# Mutations in a minibinder against a DUF2007 domain-containing protein

The target was a DUF2007 domain-containing protein from a candidate division NC10 bacterium.

Target sequence: MGFRDAYVTYDELHAERIRQVLEGAGIPCRLRSMRVAGYVGLNFGPLGEIRVLVPPPYAAKARRLIAQAMADGVLWRCGAPVEAG

Starting binder sequence: HSPKIKVSFYIRPDPMNKDELVILGRVEIETESGEKYIAYIVKPFKVSDDITEPMKEVFEKAKEVIKEVLKQQ

Computed backbone of the complex, before any changes:
Amino acid sequence: MGFRDAYVTYDELHAERIRQVLEGAGIPCRLRSMRVAGYVGLNFGPLGEIRVLVPPPYAAKARRLIAQAMADGVLWRCGAPVEAG
Amino acid sequence: HSPKIKVSFYIRPDPMNKDELVILGRVEIETESGEKYIAYIVKPFKVSDDITEPMKEVFEKAKEVIKEVLKQQ
């Protein structure tokens, strides 16, 4: 049934590394920008929320994999999981 | 309404590796339905190294991403 939010982050490189972790585990993943109206081309600050989207059956596994990758030092800590419901 | 594609590149420090910078390519895609997606191209390189070959890899990957998006049109 499409894709739902599983994680939100505020760092573009972090978002892509999350996507790589998930895709490496066989979870389809898309990234979506939640920029506010107007352009936010910051060199040194946040670029707004970046939502990590997965198909709904994968949402719990995706959250666990992201948490494990942070615990393992594969990902730095940034953002937060998006819980069901 | 036609899909819109925007590509931008910037270089930033790698928070995981102090000796590295990252070339970060960003492909923004707005679908006909108005849904917005981002694809990133990430290439780390050492601060002490020549950026030329890393940047060529980024450009080639960006071309691949654009071709894939246009193929889906």
């Amino acid at each position: 049934m499409g894709f739902r939010d599983a994680y939100v982050t505020y760092d573009e490189l972090h978002a892509e590394r999350i996507r790589q972790v998930l895709e490496g585990a066989g979870i389809p993943c898309r990234l979506r920008s939640m920029r506010v109206a107007g352009y936010v081309g910051l060199n040194f600050g946040p670029l707004g929320e970046i939502r990590v989207l997965v198909p709904p059956p994968y949402a719990a596994k995706a959250r666990r994999l992201i948490a494990q990758a942070m615990a393992d030092g594969v990902l730095w800590r940034c953002g937060a999981p998006v819980e069901a419901g | 309404h036609s899909p819109k594609i925007k590509v931008s590149f910037y270089i930033r420090p790698d928070p995981m590796n102090k000796d590295e910078l990252v070339i970060l390519g960003r492909v923004e895609i707005e679908t006909e339905s108005g849904e917005k997606y981002i694809a990133y191209i990430v290439k780390p390189f050492k601060v002490s190294d020549d950026i030329t070959e890393p940047m060529k890899e980024v450009f080639e990957k960006a071309k691949e991403v654009i071709k894939e998006v246009l193929k889906q049109q």

All structures were predicted, and each mutation's effect was judged from the modelled interface rather than measured.

## K6R+R12E+M16Y+E28Q

In the starting binder, Arg12 formed a salt bridge with target Asp11 and touched Leu13, Met16 lay against target Trp76, and Lys6 and Glu28 had no steady contacts. Together, these mutations were expected to hurt, and the starting design remained the parent. The variant could not be placed confidently, perhaps because Glu12 brought a negative charge near target Asp11.

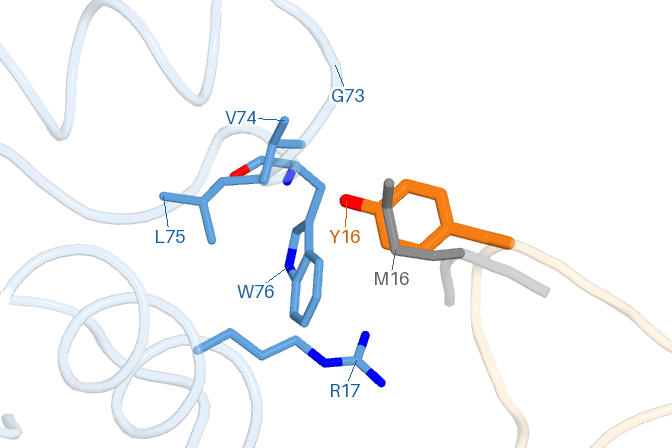
M16Y overlaid on the parent's pose near target Arg17 and Trp76, with the old side chain gray, the new one orange and target residues blue. Only one of the repeated predictions is pictured each time, with dashes for its possible hydrogen bonds; only those that persist from model to model count as bonds in the text.

## K63A

Lys63, in the binder's helix, had no steady target contact. Alanine there was expected to hurt. No reliable pose emerged, a result the contacts did not explain.

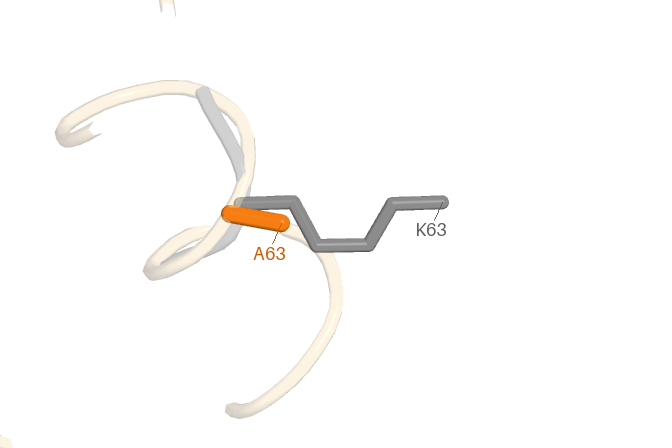
K63A, with no target residue close enough to draw.

## M16Q+Y37W+Y40I+E64R

Binder loop residue Met16 touched target Trp76. On the binder's third strand, Tyr37 met target Arg30, and Tyr40 met target Glu12, Glu16 and Leu31; helical Glu64 had no steady partner. The combination was expected to help greatly and became the parent.

Gln16 hydrogen-bonded to target Arg17 and the Val74 backbone while resting against Leu75 and Trp76. Trp37 spread across target Arg30, Arg32 and Leu53, Ile40 kept the tyrosine's partners, and Arg64 stayed unengaged. Binder Glu35 also gained a salt bridge to target Arg32. The new hydrogen bonds and broader aromatic surface were plausible contributors, although no mutation was tested alone.

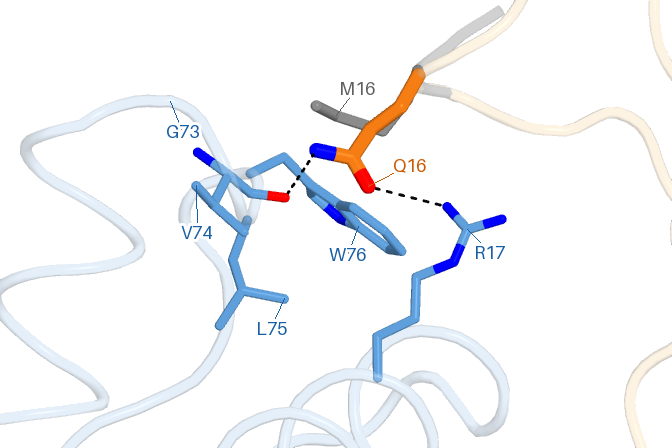
M16Q beside target Arg17, Val74, Leu75 and Trp76.

## D14Y

Asp14, in the binder's loop, formed a salt bridge with target Arg17. Tyrosine was expected to hurt severely. The pose became uncertain, probably because a bulky, neutral ring could not replace the charge pair.

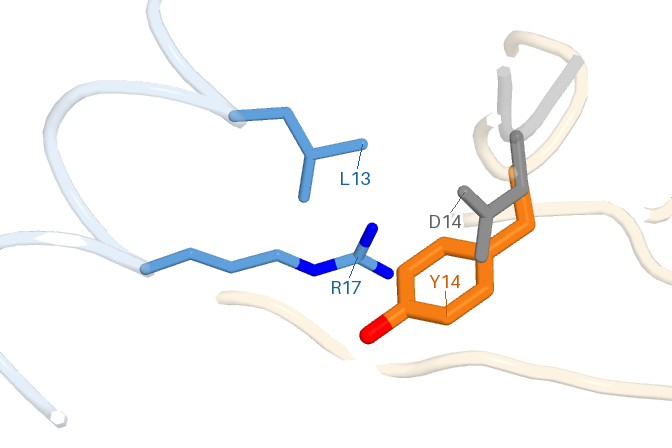
D14Y overlaid on the parent's pose near target Leu13 and Arg17.

## K36I

Lys36, on the binder's third strand, shared a backbone hydrogen bond with target Ser33 and touched both Ser33 and the like-charged Arg35. Isoleucine was expected to help and was carried forward. It kept the bond and the packing, while binder Glu28 gained a salt bridge to target Arg35, and binder Arg26 traded a hydrogen bond with target Ser33 for a salt bridge with Glu49. Relief of repulsion from Arg35 was the likely benefit.

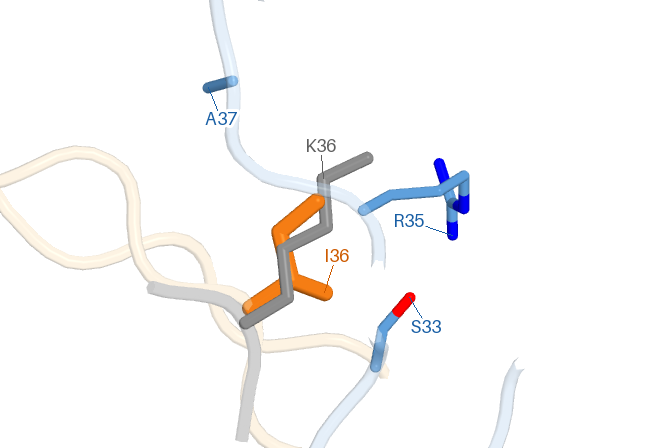
K36I beside target Ser33, Arg35 and Ala37.

## I11V

Ile11, on the binder's first strand, had no lasting contact with the target. Valine was expected to make little difference and was not kept. It too stayed out of the interface.

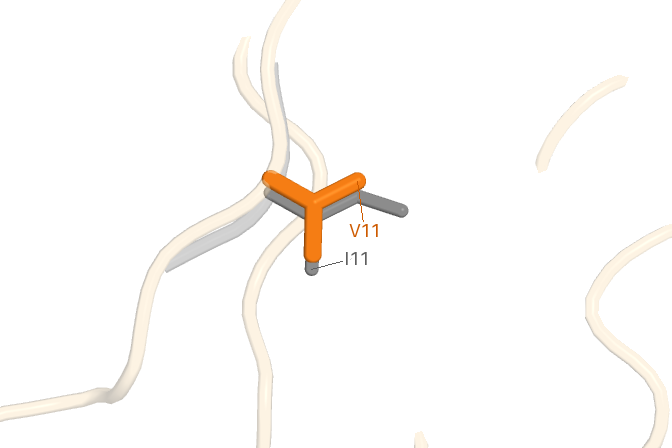
I11V, with no target residue in drawing range.

## I38E

Ile38, on the binder's third strand, made a backbone hydrogen bond with target Leu31 and nestled among Leu31, Arg32, Ser33 and Ile50. This mutation was expected to hurt badly. Glu38 kept the bond but lost target Ile50, and binder Arg26 lost its salt bridge to target Glu49. A carboxylate was probably ill suited to this partly hydrophobic patch.

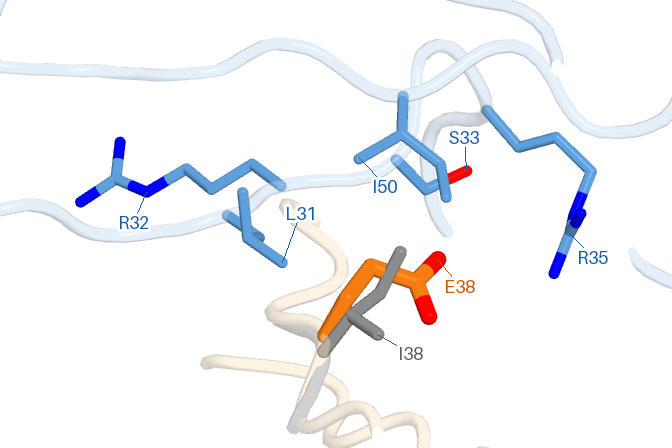
I38E among target Leu31, Arg32, Ser33 and Ile50.

## P15D+I38V+I40R+V42I

Binder Pro15 rested on target Trp76, and Ile38 reached target Leu31 and Ile50. Binder Ile40 touched target Glu12, Glu16 and Leu31, while Val42 touched target Leu13 and Glu16. Changing all four was expected to hurt greatly. No dependable pose remained, possibly because two nonpolar contacts became charged while two others changed size.

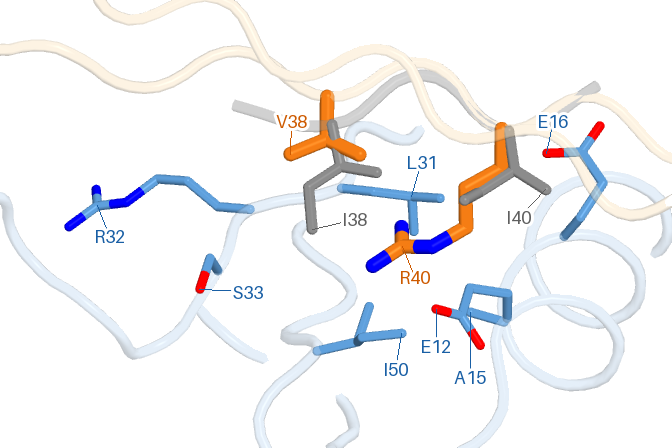
I38V and I40R overlaid on the parent's pose near target Glu12, Glu16, Leu31 and Ile50.

## D14E+L24F+E35A+I38V

Binder Asp14 and Glu35 paired with target Arg17 and Arg32, respectively. Binder Leu24 touched target Glu12 and Leu13, and Ile38 sat by target Ile50. This set was expected to hurt substantially. The variant had no reliable placement; a deleted charge pair or altered packing could have been responsible.

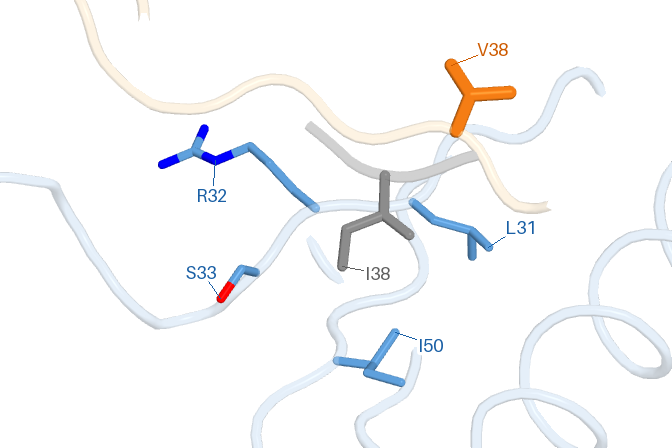
I38V overlaid on the parent's pose near target Leu31, Arg32, Ser33 and Ile50.

## Y10R

Tyr10, on the binder's first strand, touched and hydrogen-bonded to target Glu12. Arginine was expected neither to help nor to hurt, and the parent stood. Arg10 formed a salt bridge with the same glutamate, apparently an even exchange.

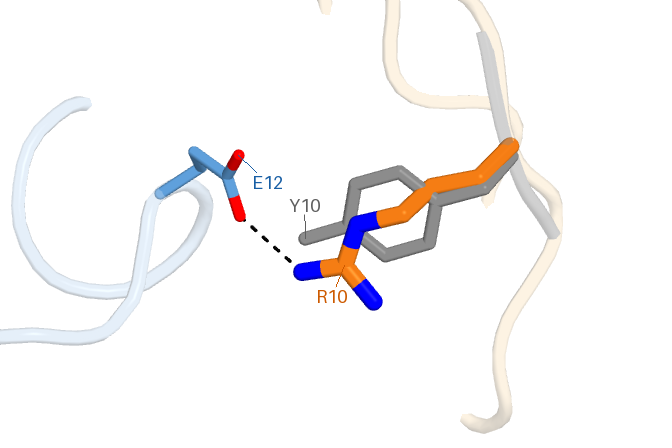
Y10R beside target Glu12.

## S8R

Ser8, on the same binder strand, made no steady target contact. Arginine here was expected to help, and the variant became the parent. Arg8 formed a salt bridge with target Glu12. The longer side chain probably paid off by adding an interaction without sacrificing one.

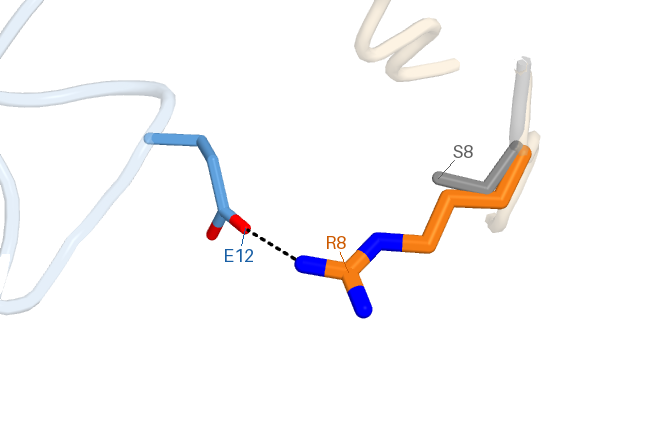
S8R beside target Glu12.

## K4T

Lys4, early in the binder's first strand, had no steady target partner. The change to threonine was expected to hurt. Thr4 had no partner either, but binder Gln16 lost contact with target Leu75, and binder Arg26 lost its salt bridge to target Glu49. Any effect was presumably indirect.

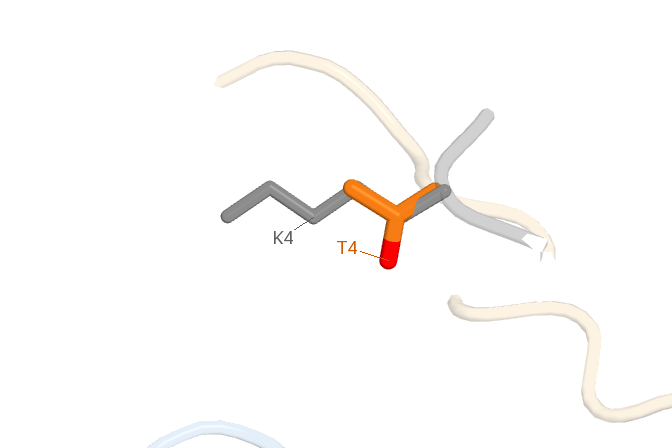
K4T, with no target residue near enough to show.

## V27I

Val27, on the binder's second strand, did not steadily engage the target. Isoleucine was expected to be about neutral and was not retained. Its extra carbon added no target contact.

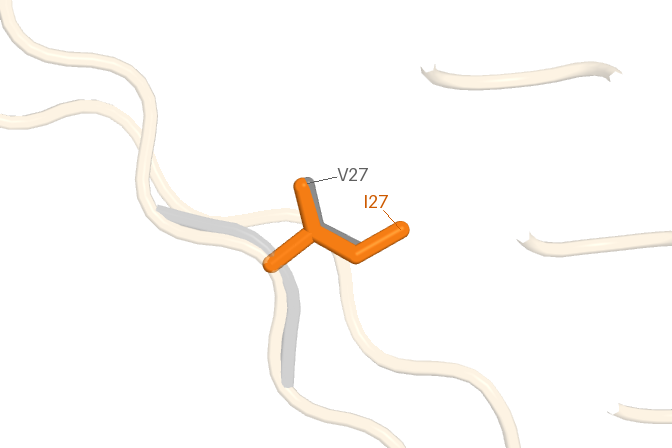
V27I, with no target residue close enough to draw.

## R12S+R26H+E28R+I38L

Salt bridges linked binder Arg12 to target Asp11, binder Arg26 to target Glu12 and Glu49, and binder Glu28 to target Arg35. Binder Ile38 lay against target Leu31 and Ile50. Jointly, the mutations were expected to hurt severely. The pose was unresolved, plausibly because several complementary charges disappeared at once.

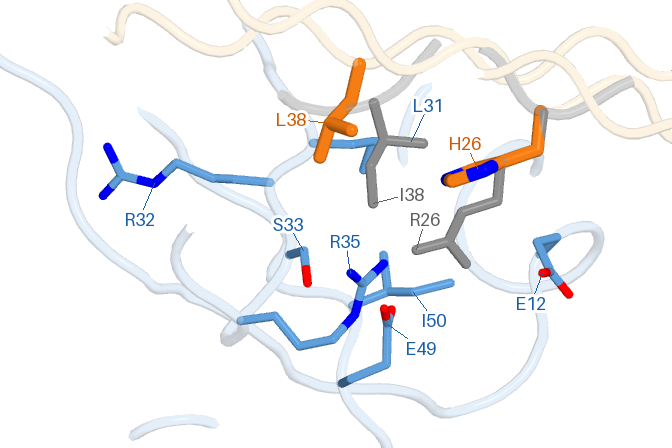
I38L and R26H overlaid on the parent's pose near target Glu12, Leu31, Glu49 and Ile50.

## R12Q

Arg12, on the binder's first strand, paired with target Asp11. Glutamine was expected to hurt greatly. Gln12 only grazed target Asp11 and Leu13, the binder shifted, and its Arg26 lost the salt bridge to target Glu49. The positive charge at position 12 appeared to anchor the pose.

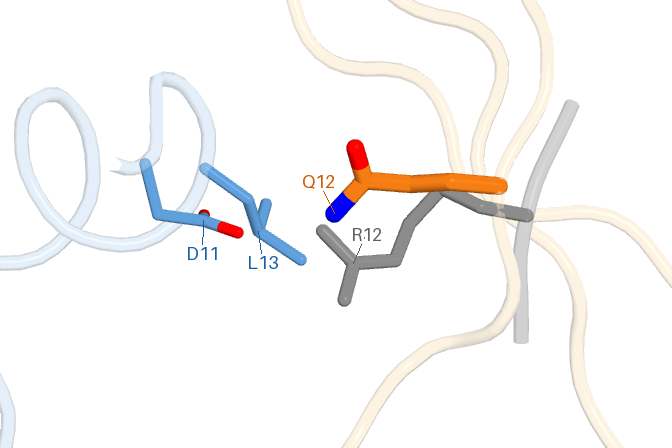
R12Q beside target Asp11 and Leu13.

## V42T

Val42, on the binder's third strand, sat against target Leu13 and Glu16. Threonine was expected to hurt badly, and no confident placement emerged. Because the two side chains are similar in shape, the likely cause was a hydroxyl replacing a methyl beside the target's leucine.

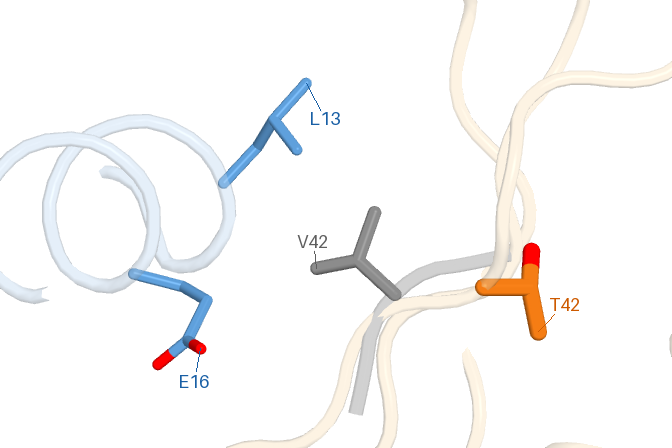
V42T overlaid on the parent's pose near target Leu13 and Glu16.

## Q16D

Binder Gln16 hydrogen-bonded to target Arg17 and the Val74 backbone, and touched Leu75 and Trp76. Aspartate was expected to hurt substantially. Asp16 engaged only target Trp76, through packing and a hydrogen bond, and binder Tyr10 lost its hydrogen bond to target Glu12. Shorter and lacking an amide donor, aspartate probably could not bridge the same partners.

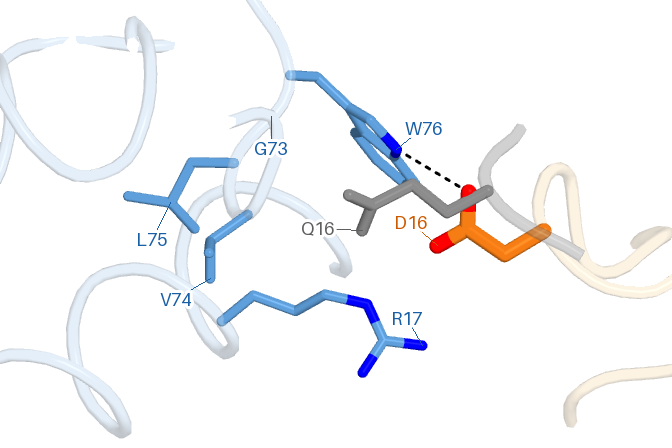
Q16D beside target Arg17, Val74, Leu75 and Trp76.

## Y10L+Q16R+E28Q+I36E

Binder Tyr10 bonded to target Glu12, Gln16 to target Arg17 and Val74, and Glu28 to target Arg35; Ile36 lay along target Ser33 and Arg35. This combination was expected to hurt greatly.

Leu10 lost steady contact, and Gln28 only brushed target Ser33. Arg16 still touched target Trp76 but hydrogen-bonded to the Gly73 backbone instead. Glu36 gained a salt bridge with target Arg35 and another hydrogen bond to Ser33, apparently too little to offset the losses.

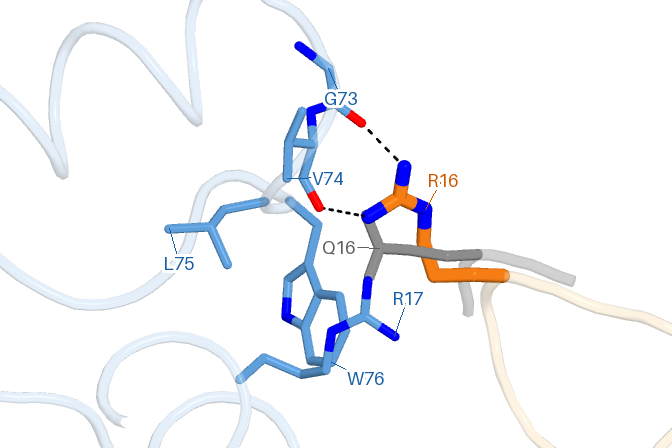
Q16R beside target Arg17, Gly73, Val74 and Trp76.

## The final design and what the target favored

The best design carried S8R+M16Q+K36I+Y37W+Y40I+E64R. Its interface was confidently modelled and was predicted to be far better than the starting one.

Final binder sequence: HSPKIKVRFYIRPDPQNKDELVILGRVEIETESGEIWIAIIVKPFKVSDDITEPMKEVFEKAKRVIKEVLKQQ

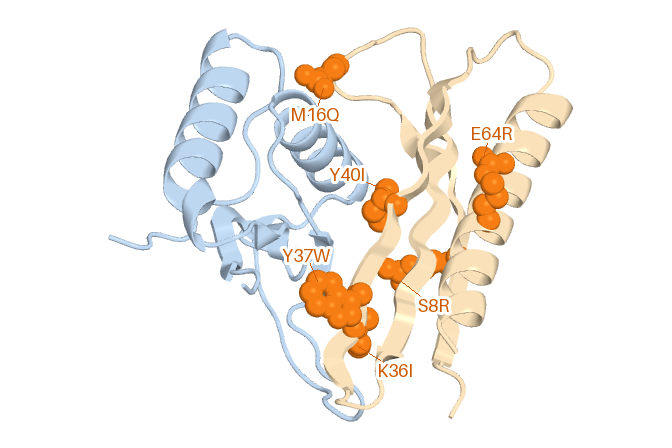
The final complex, with the target pale blue, the binder pale orange and side chains that differ from the start as orange spheres.

The predictions favored a binder strand whose backbone paired with target Leu31, Ser33 and Ala37 and which carried nonpolar side chains: Ile36, Trp37, Ile38, Ile40 and Val42. Of these, Trp37 and Ile40 were never tested individually. In the binder's loop, the models favored Pro15 against target Trp76 and a glutamine at position 16 linking target Arg17 to the Val74 backbone.

They also favored complementary charges: binder Arg12 opposite target Asp11, binder Asp14 opposite target Arg17, and binder Arg8 opposite target Glu12, where either tyrosine or arginine at position 10 could join it. Binder Arg26, Glu28 and Glu35 formed further salt bridges whose separate value was untested.

The predictions disfavored a positive charge at binder position 36, a carboxylate at 16 or 38, a hydroxyl at 42, and loss of the charges at 12 or 14. They also argued against assuming that positions outside the interface were free to change, since replacing binder Lys4 or Lys63 was expected to hurt.